Tuning a minibinder against shikimate kinase

The target is shikimate kinase from Bacillaceae.

Target sequence: MEKNIVLIGFMGVGKSTIGRTLAEKLAKSYVDLDEEIEKDFDLPVTQIFQTFGERIFRDHERKLIQKVVQKGGQVVSLGGGAFVQEDIRDLCLATGLVVYLHMPWESWTERLDLIMESRPVLHNKSLEDIKELFEERQQLYKHHHMVIDVANQDVDTIVNNILGELNKHA

Starting binder sequence: MSEEEVKREYRRVRKRVIIILTFLFRVDPDVFEEMLEKKLRIRASDSSKEEKIERLKKLSAEMLEELKKYGDAYKEALEELEKLQ

The predicted pose of the binder on its target:
Amino acid sequence: MEKNIVLIGFMGVGKSTIGRTLAEKLAKSYVDLDEEIEKDFDLPVTQIFQTFGERIFRDHERKLIQKVVQKGGQVVSLGGGAFVQEDIRDLCLATGLVVYLHMPWESWTERLDLIMESRPVLHNKSLEDIKELFEERQQLYKHHHMVIDVANQDVDTIVNNILGELNKHA
Amino acid sequence: MSEEEVKREYRRVRKRVIIILTFLFRVDPDVFEEMLEKKLRIRASDSSKEEKIERLKKLSAEMLEELKKYGDAYKEALEELEKLQ
């Protein structure tokens, strides 16, 4: 069974764009876990939470990740909170290659206006709350197989760096 | 039906299904989960969109029948579905 390449990182670091480009270069399928859940429910993620609650969303998220792991051979972007869950984190680390897309806080905040437009979950949070969330997630992202710095680099450069790291151990 | 008409009908029946599921969740979560699994199997199948449309219509009818047991939720679901028209 061919391992998945699993992209983790804070929201707004470019997981989707980097993931799609990487998948194209590897001739693999790309899966965005949140998008797949939205397709299954025919609702945006925020509306799934609002309508059915977090338990229903997280239970479905677990089922879908298990199917993705069984299939293998894909580039997978995890949605926000998925990697927080220890069982999902352990499964991804045991069965896939977990790539942490790292961006320092200062570089991330330069993108904040754009991130706020696309992430309604941040609209009710102060900058201090967002920084606390960022720092909490940085601790979880220490659980990875490789780390790639994405600050101040274009997508093609980032993807080539990932490919380079992959080839060092082939 | 044209390709555009099939795409439009497919979106319409999917919207109907999720609306009914929303009301079903509120009154019978066990039946909701059963019906959600049926929806997911239809989406995952290799069937044509036309076949998926027919299966989703059958599922909608089945779910509405279950929802009739809960009078008020059934009436609210029908009102919401009428707004899609």

Every structure and binding outcome here comes from prediction, not from measurement.

Problem: Would the binder variant p.Phe32Val bind more weakly or more strongly than the baseline, the best design so far?

Solution: Much more weakly, by prediction. Phe32, in the binder's second helix, rests against the target's Phe52 and Ile56, whereas valine reaches only Phe52. Binder Leu21 picks up Phe52 as Ile18 loses it, and binder Glu33 ends up near the like-charged target Asp59. Valine is probably too short to cover this hydrophobic patch.

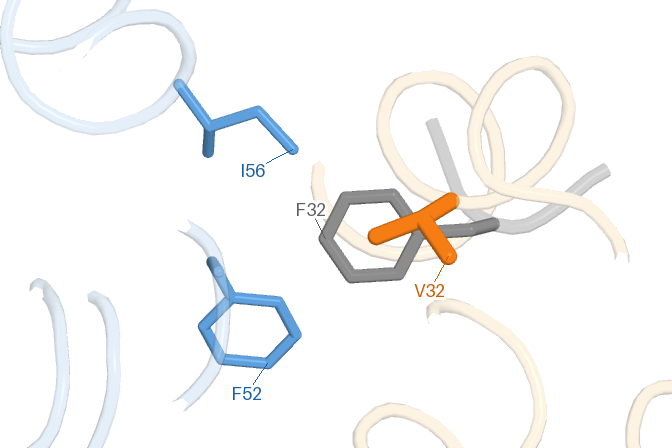
Binder p.Phe32Val beside target Phe52 and Ile56, with the old side chain gray, the new one orange and target residues blue. These views use one predicted model apiece and draw its polar contacts as dashes; some don't hold up in repeat predictions, and the text doesn't count them.

Problem: Does p.Glu37Tyr raise binding?

Solution: It doesn't; predicted binding falls sharply. Glu37, in the second helix, only grazes the target's Lys63, and tyrosine finds no lasting partner. Losing a negative charge near that lysine may matter, but so faint a contact hardly explains the drop.

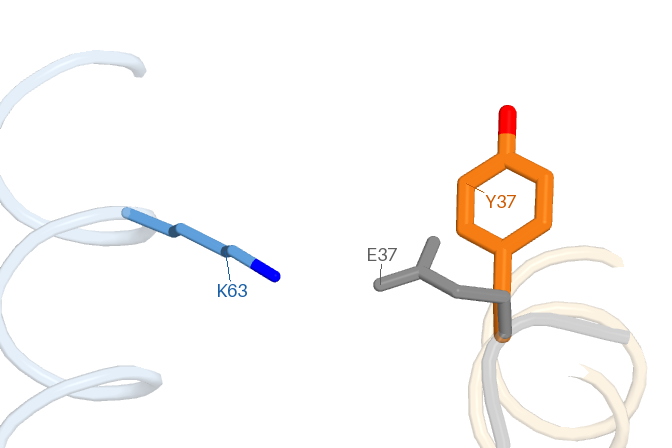
Binder p.Glu37Tyr with target Lys63.

Problem: Does p.Thr22Ser make the binder–target association less stable?

Solution: Yes, far less stable in the model. Thr22, in the binder's first helix, lies against the target's Thr51, while serine touches Phe52 instead. Serine lacks threonine's methyl group, which suggests that nonpolar bulk is useful here.

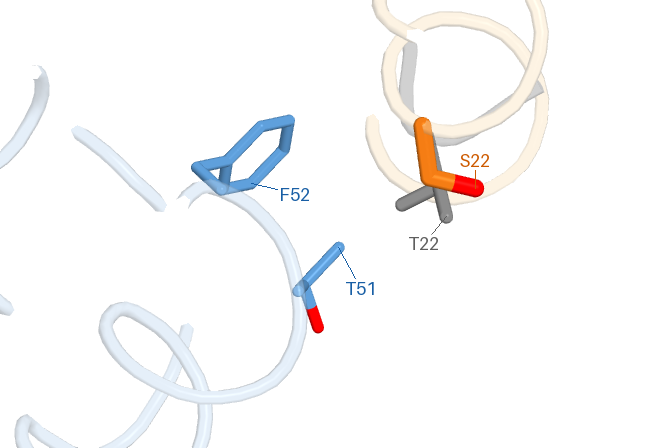
Binder p.Thr22Ser with target Thr51 and Phe52.

Problem: Is there any binding penalty from p.Phe25Trp/p.Arg43Phe?

Solution: Yes, a heavy predicted penalty, and the binder can no longer be placed reliably. In the baseline, first-helix Phe25 meets the target's Phe52 and Ile56. Second-helix Arg43 forms salt bridges with target Glu36 and Asp40, while lying against the like-charged target Lys39. Phenylalanine cannot make those bridges and tryptophan may crowd its site, but this round cannot separate the two effects.

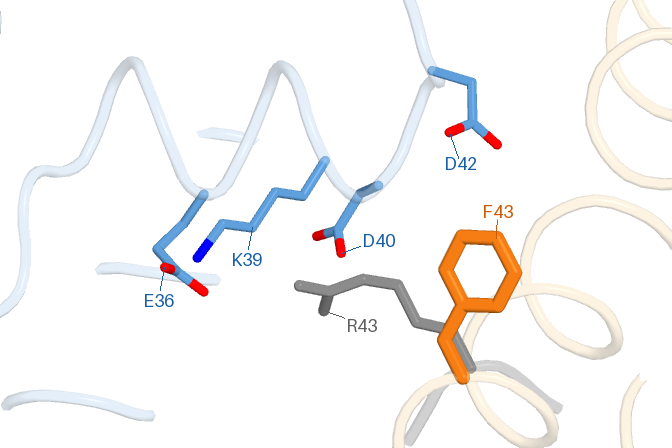
Binder p.Arg43Phe with target Glu36, Lys39, Asp40 and Asp42.

Problem: Does p.Leu36Phe hurt binding to the target?

Solution: No, it is predicted to help, and the variant becomes the baseline. Leu36, in the second helix, contacts only the target's Phe41. Phenylalanine keeps that contact and adds target Asp40 and His60, although binder Phe32 lets go of target Ile56. The broader ring plausibly covers more surface in this setting.

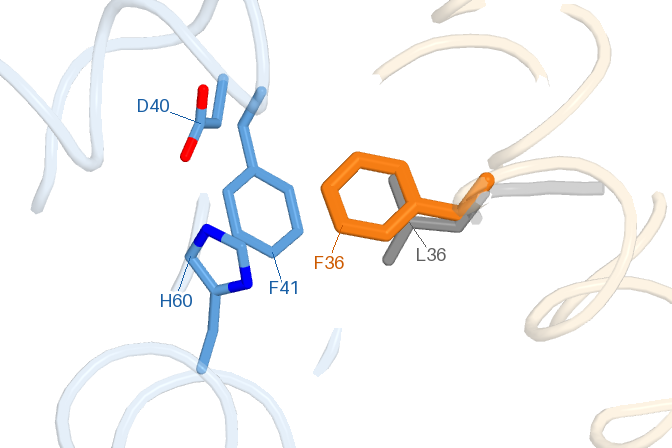
Binder p.Leu36Phe with target Asp40, Phe41 and His60.

Problem: Would p.Phe32Arg/p.Leu40Pro bind more weakly than the baseline, or more strongly?

Solution: Far more weakly, most likely, with no dependable binding arrangement predicted. Binder Phe32 had covered the target's Phe52, and binder Leu40 the target's Asp40 and His60. Arginine brings charge to a hydrophobic patch, and proline tends to disrupt helices. Either could be responsible.

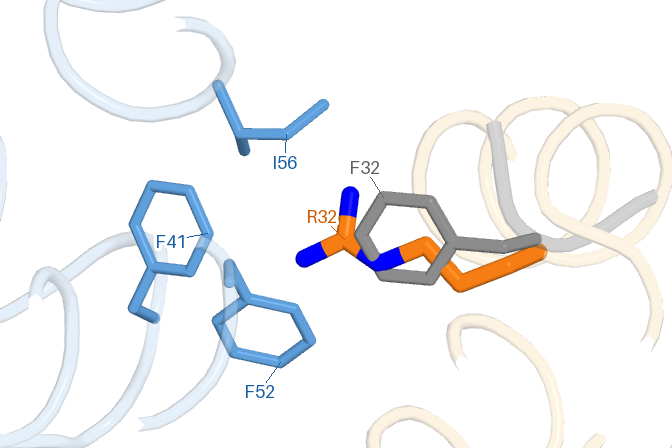
Binder p.Phe32Arg, overlaid on the earlier design's pose, with target Phe41, Phe52 and Ile56.

Problem: Does p.Lys15Gln raise binding?

Solution: It doesn't; predicted binding is about flat, and the baseline keeps its lysine. Neither side chain at this first-helix position holds a contact with the target, which probably explains why removing the charge matters so little.

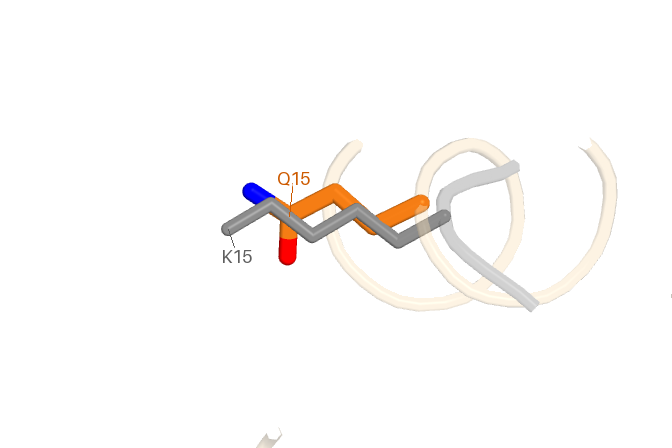
Binder p.Lys15Gln, with no target residue near enough to draw.

Problem: Does p.Leu21Tyr/p.Phe25Arg make the association less stable?

Solution: Yes, it is computed to be much less stable, and the binder's position becomes uncertain. In the baseline's first helix, Leu21 just brushes the target's Phe52, while Phe25 sits against Phe52 and Ile56. Arginine may suit that nonpolar surface poorly and tyrosine may be too bulky, but neither is tested alone.

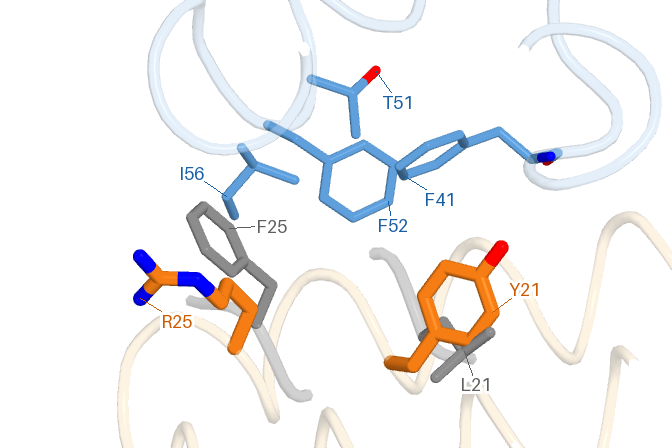
Binder p.Leu21Tyr/p.Phe25Arg with target Phe41, Thr51, Phe52 and Ile56.

Problem: Does p.Ile18Gln/p.Phe25His carry a binding penalty?

Solution: Yes, a clear predicted penalty. Ile18, in the first helix, nestles among the target's Phe41, Leu43 and Phe52. Glutamine keeps Leu43 and adds Asp42 but loses both aromatic partners. Binder His25 preserves the contacts with target Phe52 and Ile56, and binder Arg43 gains a hydrogen bond to the backbone of target Lys39 while moving clear of its charge. The lost contacts point toward position 18, though both mutations add polarity to a hydrophobic face and either may contribute.

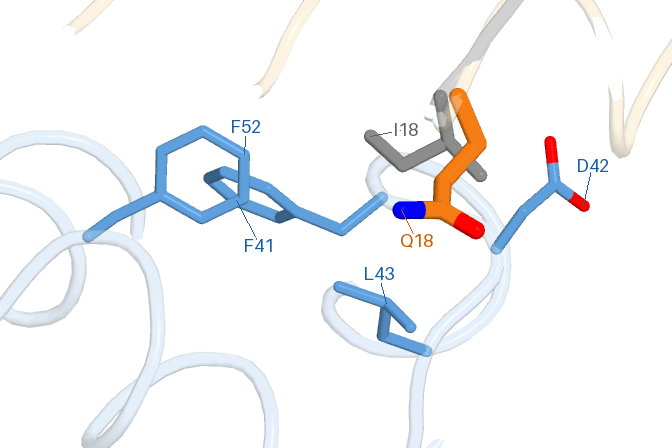
Binder p.Ile18Gln with target Phe41, Asp42, Leu43 and Phe52.

Problem: Does p.Thr22Ile/p.Leu40Val hurt binding?

Solution: No, the model says it helps, and both mutations join Phe36 in the baseline. Binder Ile22 keeps threonine's contact with the target's Thr51 and adds Phe52. Binder Val40 touches target Asp40 and His60, just as leucine does, and binder Phe32 regains target Ile56. A benefit from more nonpolar bulk at 22 would agree with the serine result, but the credit belongs to the pair.

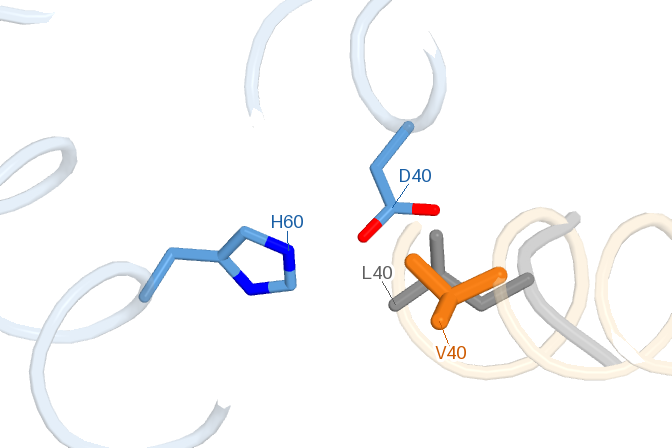
Binder p.Leu40Val with target Asp40 and His60.

Problem: Would p.Ile18Phe bind more weakly than the baseline, or more strongly?

Solution: Much more weakly, according to the prediction. Binder Ile18 now touches the target's Phe41, Asp42, Leu43 and Phe52, whereas phenylalanine retains only the last two. Hydrophobicity alone seems insufficient: the flat ring apparently fits less well than a compact, branched side chain.

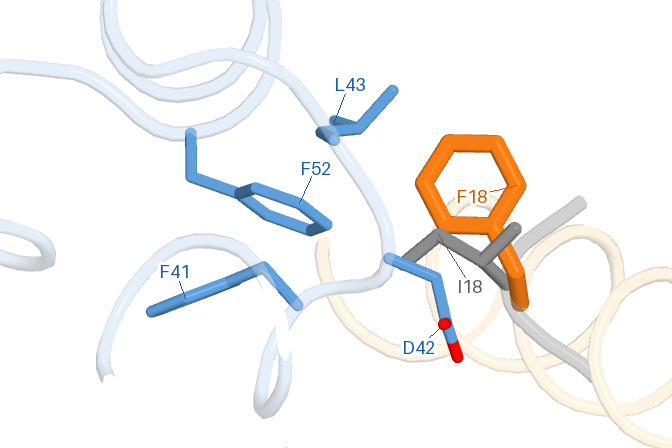
Binder p.Ile18Phe with target Phe41, Asp42, Leu43 and Phe52.

Problem: Does p.Phe36Leu raise binding?

Solution: It doesn't; modelled binding is roughly unchanged, and the baseline keeps Phe36. Leucine holds the target's Phe41 but gives up Asp40 and His60, and binder Val40 also loses His60. The contacts do not explain the tie. The ring's earlier advantage may depend on its surroundings, which now include Ile22 and Val40.

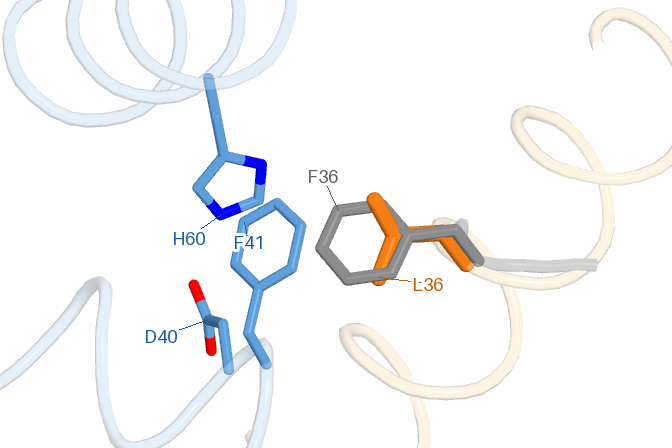
Binder p.Phe36Leu with target Asp40, Phe41 and His60.

Problem: Does p.Ile22Phe/p.Val40Glu make the association less stable?

Solution: Yes, predicted stability drops steeply, and the binder moves to another site. Binder residue 22 trades the target's Thr51 and Phe52 for His123, Ser126 and Ile130. Binder residue 40 leaves target Asp40 and His60 to form a salt bridge with Arg111. At the original site, the ring might be crowded or the glutamate repelled by target Asp40; their shares are unknown.

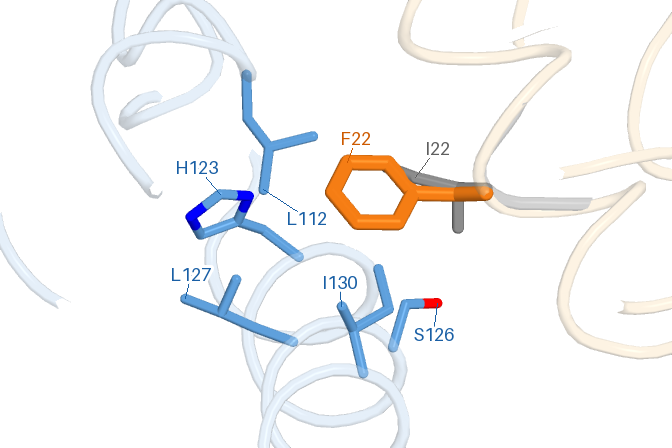
Binder p.Ile22Phe with target Leu112, His123, Ser126, Leu127 and Ile130, the earlier binder overlaid on the variant's pose.

Problem: Is there any binding penalty from p.Phe36Lys?

Solution: Yes, a large one is predicted. The binder docks differently, with Lys36 forming a salt bridge to the target's Asp40 but losing the ring's contacts with Phe41 and His60. A charge pair seemingly cannot replace nonpolar packing on Phe41, which both leucine and phenylalanine provide.

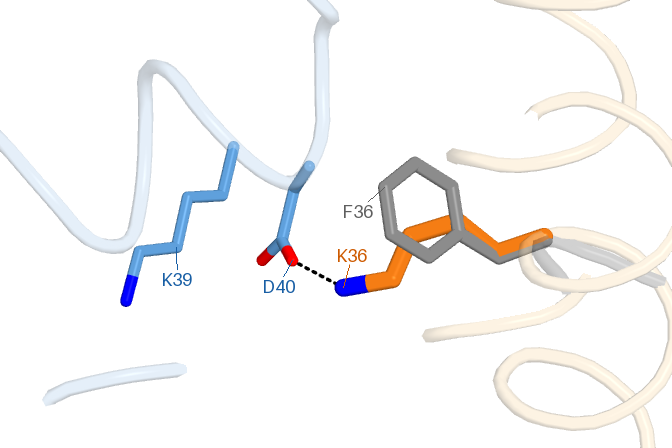
Binder p.Phe36Lys with target Lys39 and Asp40, the earlier binder overlaid on the variant's pose.

Problem: Does p.Phe36His hurt binding?

Solution: Yes, predicted binding suffers badly, and the binding arrangement changes. Binder His36 leans on the target's Asp40 and hydrogen-bonds to the backbone of target Lys39 and Asp40, but no longer reaches Phe41 or His60. Since leucine serves here and histidine does not, hydrophobic character probably matters more than having a ring.

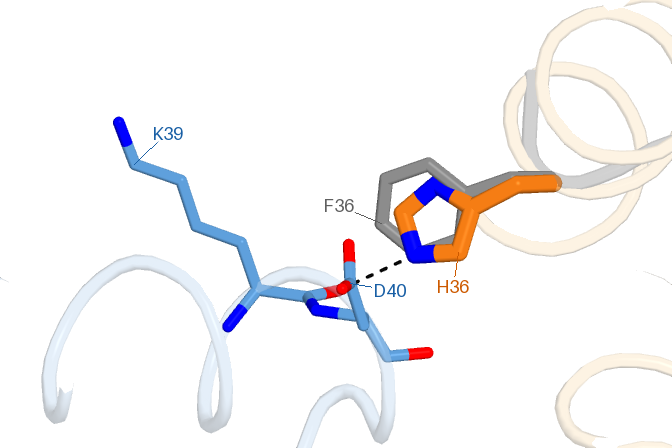
Binder p.Phe36His with target Lys39 and Asp40, the earlier binder overlaid on the variant's pose.

The best design overall is p.Thr22Ile/p.Leu36Phe/p.Leu40Val. It is predicted to bind far better than the starting binder, with a confidently modelled interface.

Final binder sequence: MSEEEVKREYRRVRKRVIIILIFLFRVDPDVFEEMFEKKVRIRASDSSKEEKIERLKKLSAEMLEELKKYGDAYKEALEELEKLQ

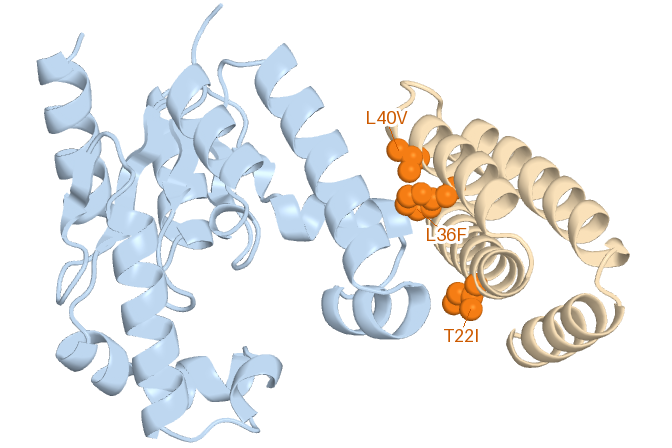
The final complex, with the target pale blue, the binder pale orange and side chains that differ from the start as orange spheres.

Against this target, the predictions favor a nonpolar binder face over the target's Phe41, Leu43, Phe52 and Ile56. On the binder, that means a branched isoleucine at 18, phenylalanines at 25 and 32, and phenylalanine or leucine at 36 to meet target Phe41. Ile22, against target Thr51 and Phe52, and Val40, against target Asp40 and His60, are favored as a pair.

Charged residues border this face in the final model. Binder Arg14 and Lys39 pair with target Asp42, binder Arg43 with target Glu36 and Asp40, and binder Glu37 with target Lys63. Of these, only Glu37 is mutated alone, and the predictions favor it strongly over tyrosine.

The predictions argue against shrinking binder residue 32 to valine or 22 to serine, and against phenylalanine at 18. They also disfavor lysine or histidine at 36, even though each makes new polar contacts. Polar or charged residues at 18, 25 and 32, tryptophan at 25, and proline or glutamate at 40 deserve caution, although that evidence comes only from paired mutations.